The target, adenosylcobinamide kinase from Mycobacteriales, had this sequence: MPPPSADPVRPPRTLVLGGARSGKSAYAENLAGADEPVRYVATSVPDPADLDFAERIAVHRQRRPSDWSVIESIDPAGVLADPSTGATLIDDIGTWLTARIDARAAWDAPRGTVGPDADELVAAVAAYPGHLVIVSPEVGMGVIPATRSGRLFRDEIGALNQRLAAACDEAFLVVAGLPLRLK

The starting design was a 67-residue minibinder: SEYERQLAEYQAQYDVVHAQQKELFERFAANGGKFTPEDQALFIRLLKEIWGIMAKQAEVEEKLAQQ

Predicted complex (target, then binder):
Amino acid sequence: MPPPSADPVRPPRTLVLGGARSGKSAYAENLAGADEPVRYVATSVPDPADLDFAERIAVHRQRRPSDWSVIESIDPAGVLADPSTGATLIDDIGTWLTARIDARAAWDAPRGTVGPDADELVAAVAAYPGHLVIVSPEVGMGVIPATRSGRLFRDEIGALNQRLAAACDEAFLVVAGLPLRLK
Amino acid sequence: SEYERQLAEYQAQYDVVHAQQKELFERFAANGGKFTPEDQALFIRLLKEIWGIMAKQAEVEEKLAQQ
């Protein structure tokens, strides 16, 4: 006779890493939206000159408008403080980090200047009880950037990705549209 | 300076590990987007090595900026 009660399996928190045009967003969308509506968190501030971003958002809003919601926010930690009954998809951490460095005027500052922002996000992910998928750029397989600002971004996102992977239940690296499980 | 020498050494270490990553990805692609269990373990180890080297580079670069 099986045990009469096991605690409900908690939905996973999943980190999805990949390079530019790796297919990481498509894979993350499939993980989040396979069986349920999605709260999509777009982490960039809208830029009227960025027509590609506006087009992506429009496609999302058309795909399943009744099943998906879209939130444009530079505060994903704040969004996670209000748990959803469906999946939450944050796309992506790299754009968010760029916005935080910009907001603090920190491109010429020492590494760690955005540490409080990273701490807040990691704590929010670690505490999140629901189904969560997070997209972030992978930076440990590329050419080292020639500029200090490029190396700063690489180092900050790389450190943050390790902390996010530790806070998540699963992590994948997507290469050429193909997912590799990291944990 | 000594810090510049250390950065050059970490760059060389990075390049060695990065070359191993590239060879491994060639096998991944040649095998239809799959690793053997041994190659998957190696890939994860190489990625962690890269993360460690990146942390060392960052530490030294900050020290160089304080000179």

The site had a largely nonpolar side, formed by target strand residues L173, V175, L178, L180 and L182, and a charged side, formed by R111, R148, R151, R154 and D155. The target loop from G140 to I144 offered both backbone polar groups and hydrophobic side chains. The binder laid two helices across this surface, joined by a short loop. All structures and binding outcomes described here were computer predictions, with nothing measured. Each candidate was built on, and compared with, the best design so far, called the baseline.

The first candidate carried F25W+F43H, and the modelled interaction got much weaker. Binder F25, in the first helix, had packed against target M141 and V175, while F43, in the second, had rested on M141, L173 and L180. The candidate could not be placed on the target with confidence. Tryptophan may have been too bulky or histidine too polar for this greasy patch, but their effects could not be separated.

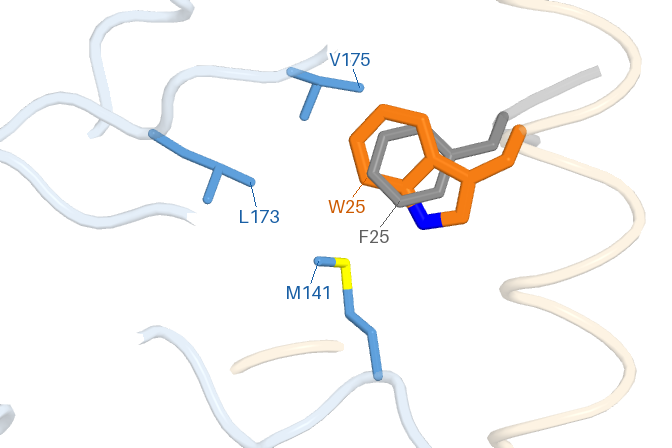
The F25W edit beside target M141, L173 and V175, with the old side chain in gray, the new one in orange and target residues in blue. In every panel, a dashed line is a polar contact in that particular model; a bond that most other predictions lack is treated as absent in the text.

F28→N, tried alone, weakened the modelled interaction. The phenylalanine, in the binder's first helix, had lain against target L178, and without it no reliable pose emerged. A small polar amide was probably a poor substitute for a ring covering an exposed leucine.

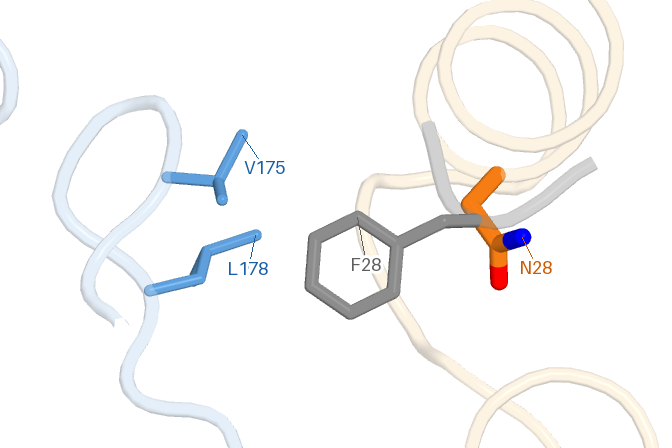
The F28N edit near target V175 and L178.

With F25→L, the modelled interaction grew stronger. Leucine kept the packing on target M141 but gave up V175, and binder Q40 lost its contact with L180. Those losses did not explain the gain, though a smaller hydrophobic side chain may have fitted more comfortably. This candidate became the baseline.

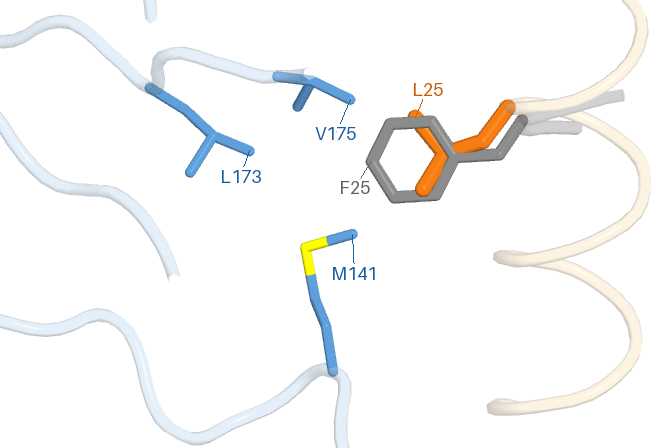
The F25L edit with target M141, L173 and V175.

G32→F+E62→L made the modelled interaction far weaker. G32, in the binder's loop, had only grazed target L178. E62, near the end of the second helix, had packed on P110 and R111, hydrogen-bonded to the R111 backbone and formed salt bridges with R111 and R148. The new pose was uncertain. Leucine could not pair with arginines, and replacing glycine may also have strained the loop, so either edit could have been responsible.

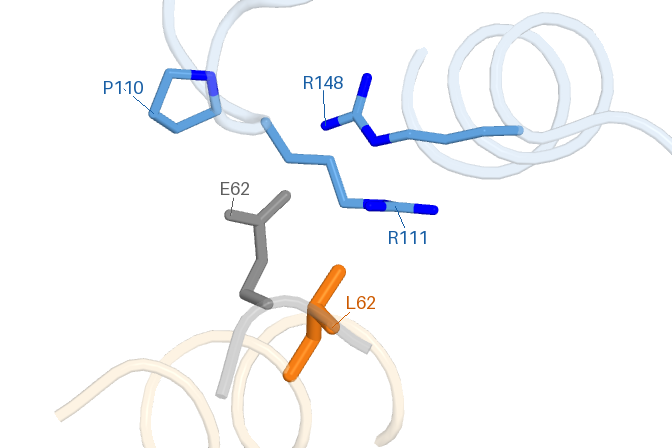
The E62L edit, laid onto the earlier design's pose, with target P110, R111 and R148.

The modelled interaction weakened with Y14→R+Q57→N. In the binder's first helix, Y14 had packed on target I144 and hydrogen-bonded to the G142 backbone. Arginine kept both roles and added a bond to the G140 backbone, while binder Q11 reached I144 and M54 reached G140. In the second helix, however, the shorter N57 lost the hydrogen bond that glutamine had made to R154. That loss, or a new positive charge near the target's arginines, may have outweighed the additions.

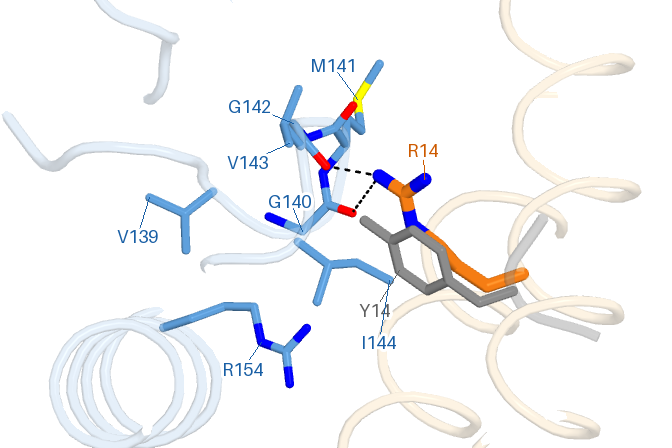
The Y14R edit among target G140, G142, I144 and R154.

Y14→F+F28→H came next and left the modelled interaction much weaker. F14 still packed on target I144 but, lacking a hydroxyl, no longer bonded to G142. H28 hardly reached L178, whereas the baseline's phenylalanine had covered L178 and L180. Blame could not be divided, although the result agreed with the earlier sign that position 28 preferred a nonpolar side chain.

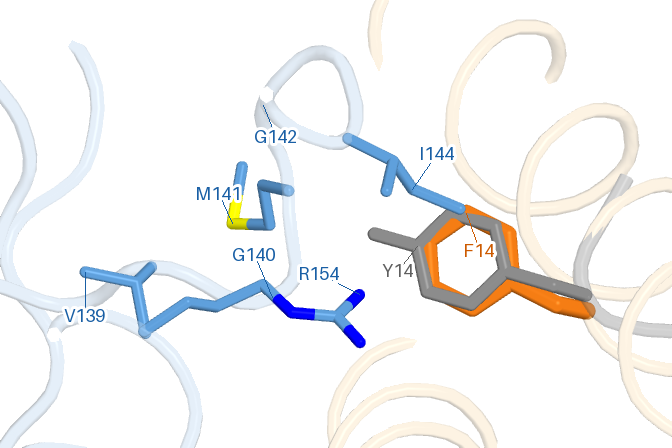
The Y14F edit beside target G142 and I144.

For Y14→N+E61→P, the modelled interaction fell sharply. N14 stayed against target I144 but lost the bond to G142. E61, in the binder's second helix, had formed salt bridges with R111 and R151, whereas proline made no lasting contact and probably distorted the helix. The changes spread: binder H18 switched its backbone partner from M141 to G140, L25 left M141, and E62 left P110. New contacts from binder Y3 to R151 and Q11 to I144 evidently did not compensate.

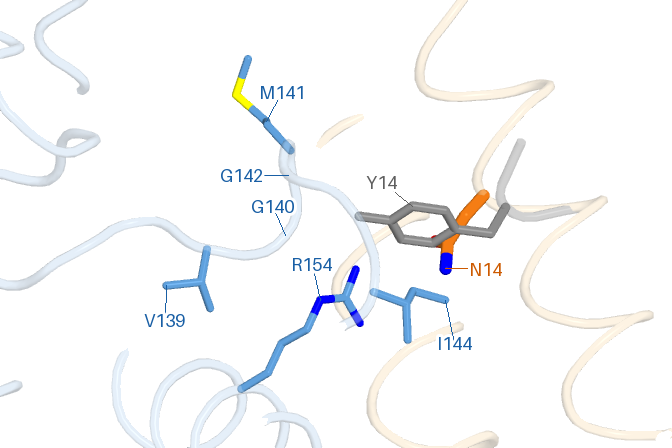
The Y14N edit near target G140, G142, I144 and R154.

Q21→E+E61→D also weakened the modelled interaction greatly. Binder Q21, in the first helix, had hydrogen-bonded to the target G140 backbone, and E61 had paired with R111 and R151. No dependable pose remained to inspect. Both edits looked conservative, but glutamate lacks glutamine's hydrogen-bond donor, and aspartate keeps the charge with less reach. Either difference might have mattered.

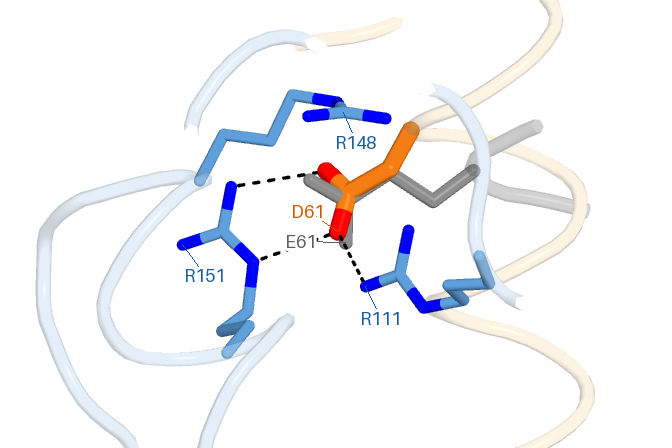
The E61D edit facing target R111, R148 and R151.

A single edit in the binder's loop, F35→M, strengthened the modelled interaction. Both residues packed on target L180, so the contacts offered no clear reason. Perhaps the flexible methionine settled against the leucine more easily than a rigid ring. M35 joined L25 in the baseline.

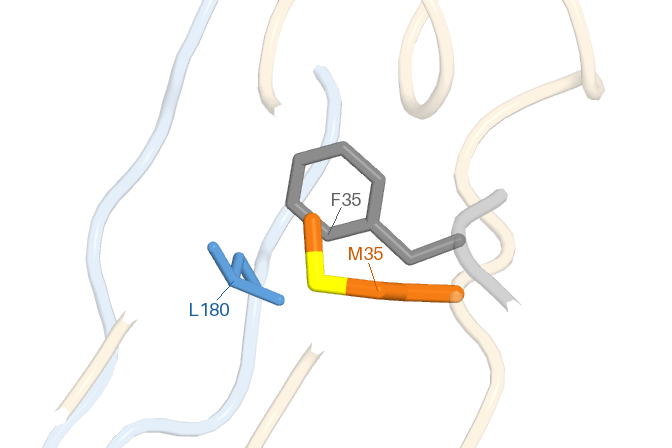
The F35M edit against target L180.

Under Y14→N+G32→P, the modelled interaction became far weaker. This time N14 lost both the G142 bond and the I144 packing, merely brushing target G140, G142 and R154, while binder Q11 made contact with I144. P32 stayed as peripheral to L178 as glycine had been, but may have restricted the loop. Both candidates carrying N14 also introduced a proline, so the cost of asparagine alone remained unknown.

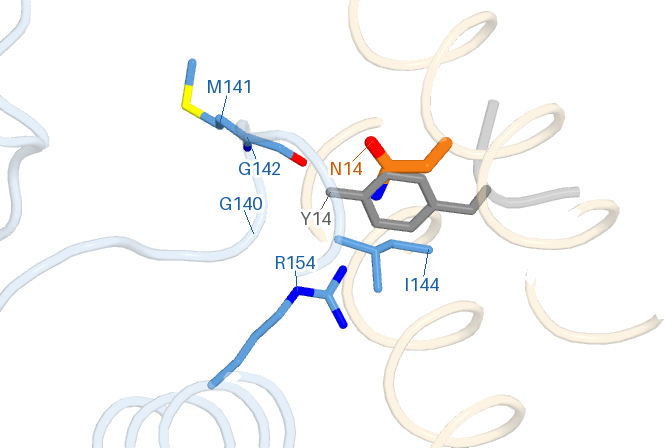
The Y14N edit with target G140, G142, I144 and R154.

A58→E on its own was enough to make the modelled interaction much weaker. Like alanine, glutamate at this position in the binder's second helix packed on target R111 and D155. However, binder E62, one turn along, lost its packing on R111 and its salt bridges to R111 and R148. The longer side chain probably disturbed that arrangement, and it also brought a negative charge close to D155.

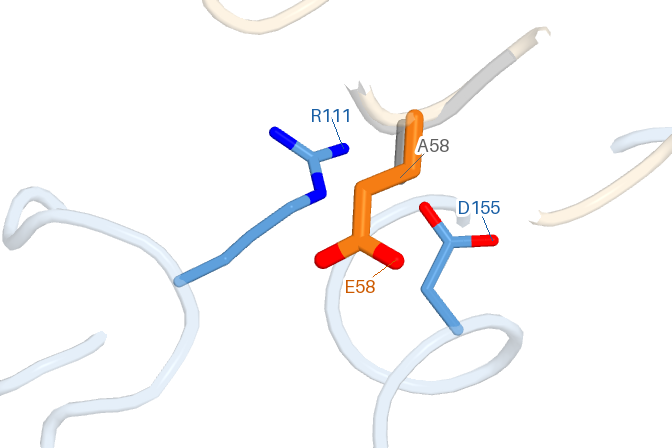
The A58E edit beside target R111 and D155.

H18→Y+A58→Y produced a far weaker modelled interaction. In the binder's first helix, Y18 preserved histidine's packing and backbone bond with target M141 and added contact with G142. Y58 kept R111 and D155, reached R151 and L152, and hydrogen-bonded to R148. Yet binder E62 again lost its salt bridge to R111. Although neither edit was isolated, the recurrence suggested that bulk at 58 interfered with the neighboring charge pair, whatever contacts it added.

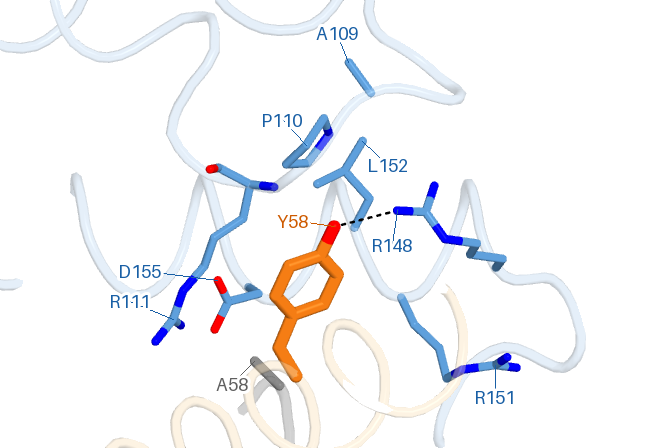
The A58Y edit among target R111, R148, R151, L152 and D155.

The modelled interaction got stronger with A58→G+E62→D. Glycine drew back from target R111 and D155. Aspartate no longer packed on R111, but kept the P110 contact, the R111 backbone bond and the salt bridges to R111 and R148. Binder E61 lost its packing on R151. Smaller side chains may have let this end of the helix sit more easily among the arginines, though the contacts did not establish that or single out either edit. Both were carried into the baseline.

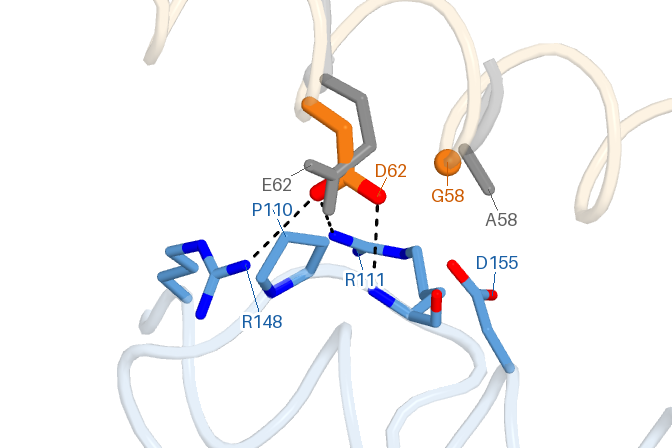
The E62D and A58G edits with target P110, R111, R148 and D155.

After D62→Y, the modelled interaction was much weaker. Tyrosine still packed on target P110, and binder E61 regained its packing on R151, but the R111 backbone bond and the salt bridges from position 62 vanished. As a lone edit, this was the clearest evidence that the position needed an acidic group, and it fitted the earlier result with leucine.

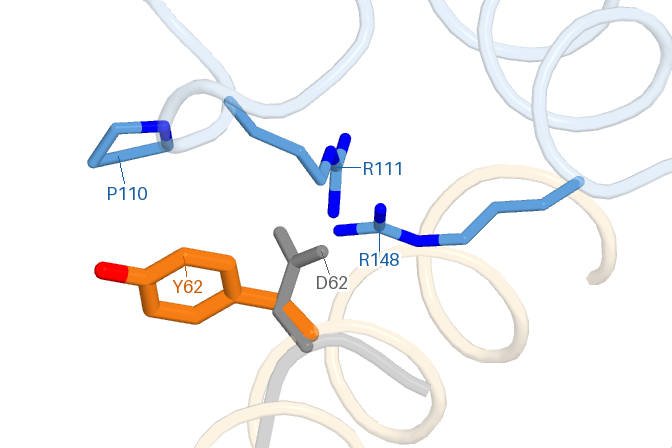
The D62Y edit near target P110, R111 and R148.

H18→K+G58→A gave a weaker modelled interaction. Lysine packed on target M141 but lost histidine's backbone bond there and its contact with G142. The restored alanine touched R111 and D155 again, while binder D62 lost P110 and the R111 backbone bond. Binder E61 packed on R151 but also sat close to the like-charged D155. This fitted the idea of crowding at 58, although the lost bond at 18 was an equally plausible cause.

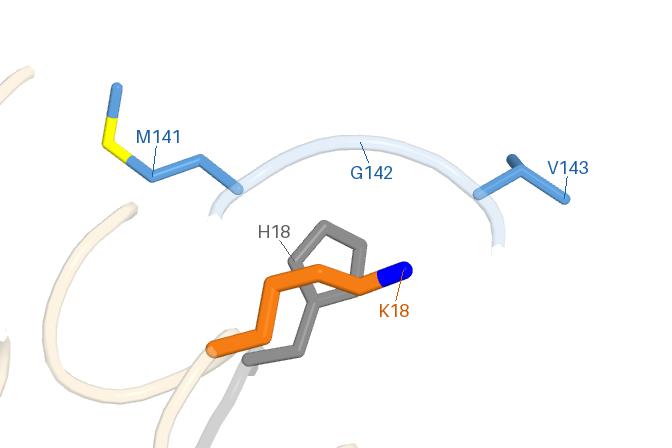
The H18K edit beside target M141, G142 and V143.

M35→W weakened the modelled interaction. Tryptophan still packed on target L180, but its neighbors rearranged. Binder F28 exchanged L180 for V175, and F43 and L47 both lost L182, while Q40 gained L180 and Q21 bonded to the G140 backbone. The large ring probably disrupted packing along the target's strand, consistent with methionine having also outperformed phenylalanine here.

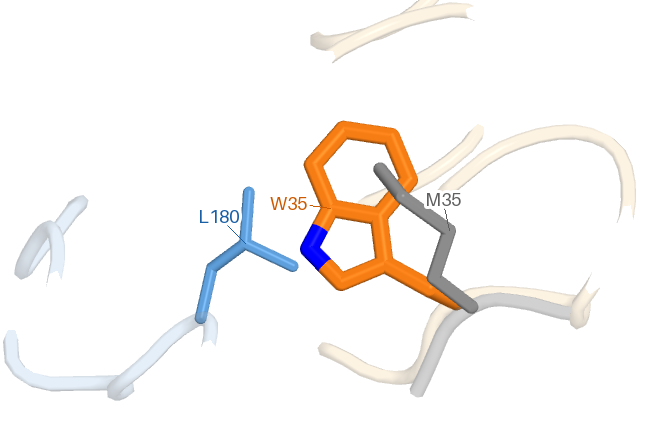
The M35W edit against target L180.

With Q21→N+A29→V, the modelled interaction became stronger. Both positions lay in the binder's first helix. Q21 had only skimmed target G140 and M141 in this baseline, whereas asparagine packed on M141. A29 had scarcely reached L178, whereas valine packed on V175, A176 and L178. Binder L25 also gained L173, and F43 lost M141. Valine's fuller cover of the hydrophobic patch was a plausible explanation, but asparagine could have contributed. Both edits were kept.

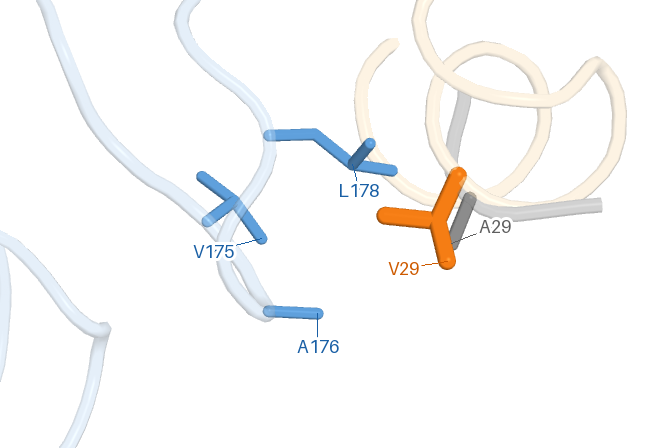
The A29V edit with target V175, A176 and L178.

That candidate was the best overall, differing from the start by Q21→N+F25→L+A29→V+F35→M+A58→G+E62→D. Its modelled interaction was far stronger than the starting design's, and its interface was predicted with confidence.

The final sequence was: SEYERQLAEYQAQYDVVHAQNKELLERFVANGGKMTPEDQALFIRLLKEIWGIMAKQGEVEDKLAQQ

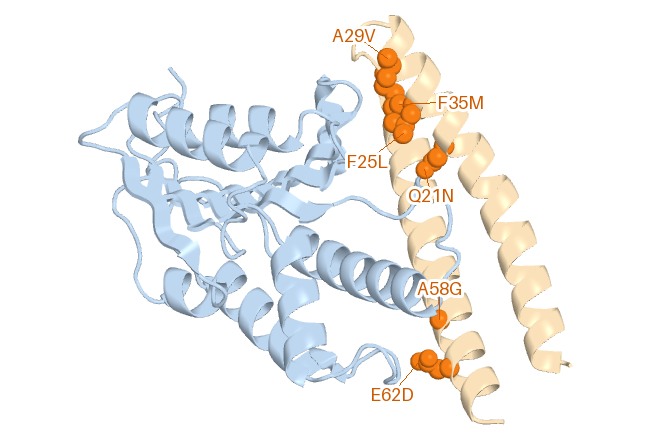
The whole final complex, with the target in pale blue, the binder in pale orange and side chains that differ from the start as orange spheres.

Taken together, the predictions favored well-fitted hydrophobic cover over target M141 and the stretch from L173 to L182. The binder supplied it with leucine at 25, phenylalanine at 28, valine at 29 and methionine at 35, supported by F43, I44 and L47. Candidates with polar residues at 28 or tryptophan at 25 or 35 fared worse. Along the target's G140 to I144 loop, the favored designs kept Y14 and H18, which combined packing with backbone hydrogen bonds, and the best added N21 against M141. Those preferences were less certain, since each of these positions was only edited alongside another.

At the charged end, the predictions favored glutamate at binder 61 facing target R111 and R151, an acid at 62 facing R111 and R148, and very little bulk at 58, with G58 and D62 the best pairing tried. The changes to avoid were removing the charge at 62 and enlarging 58 and, on less direct evidence, shortening 61, putting proline there or replacing the loop glycine at 32.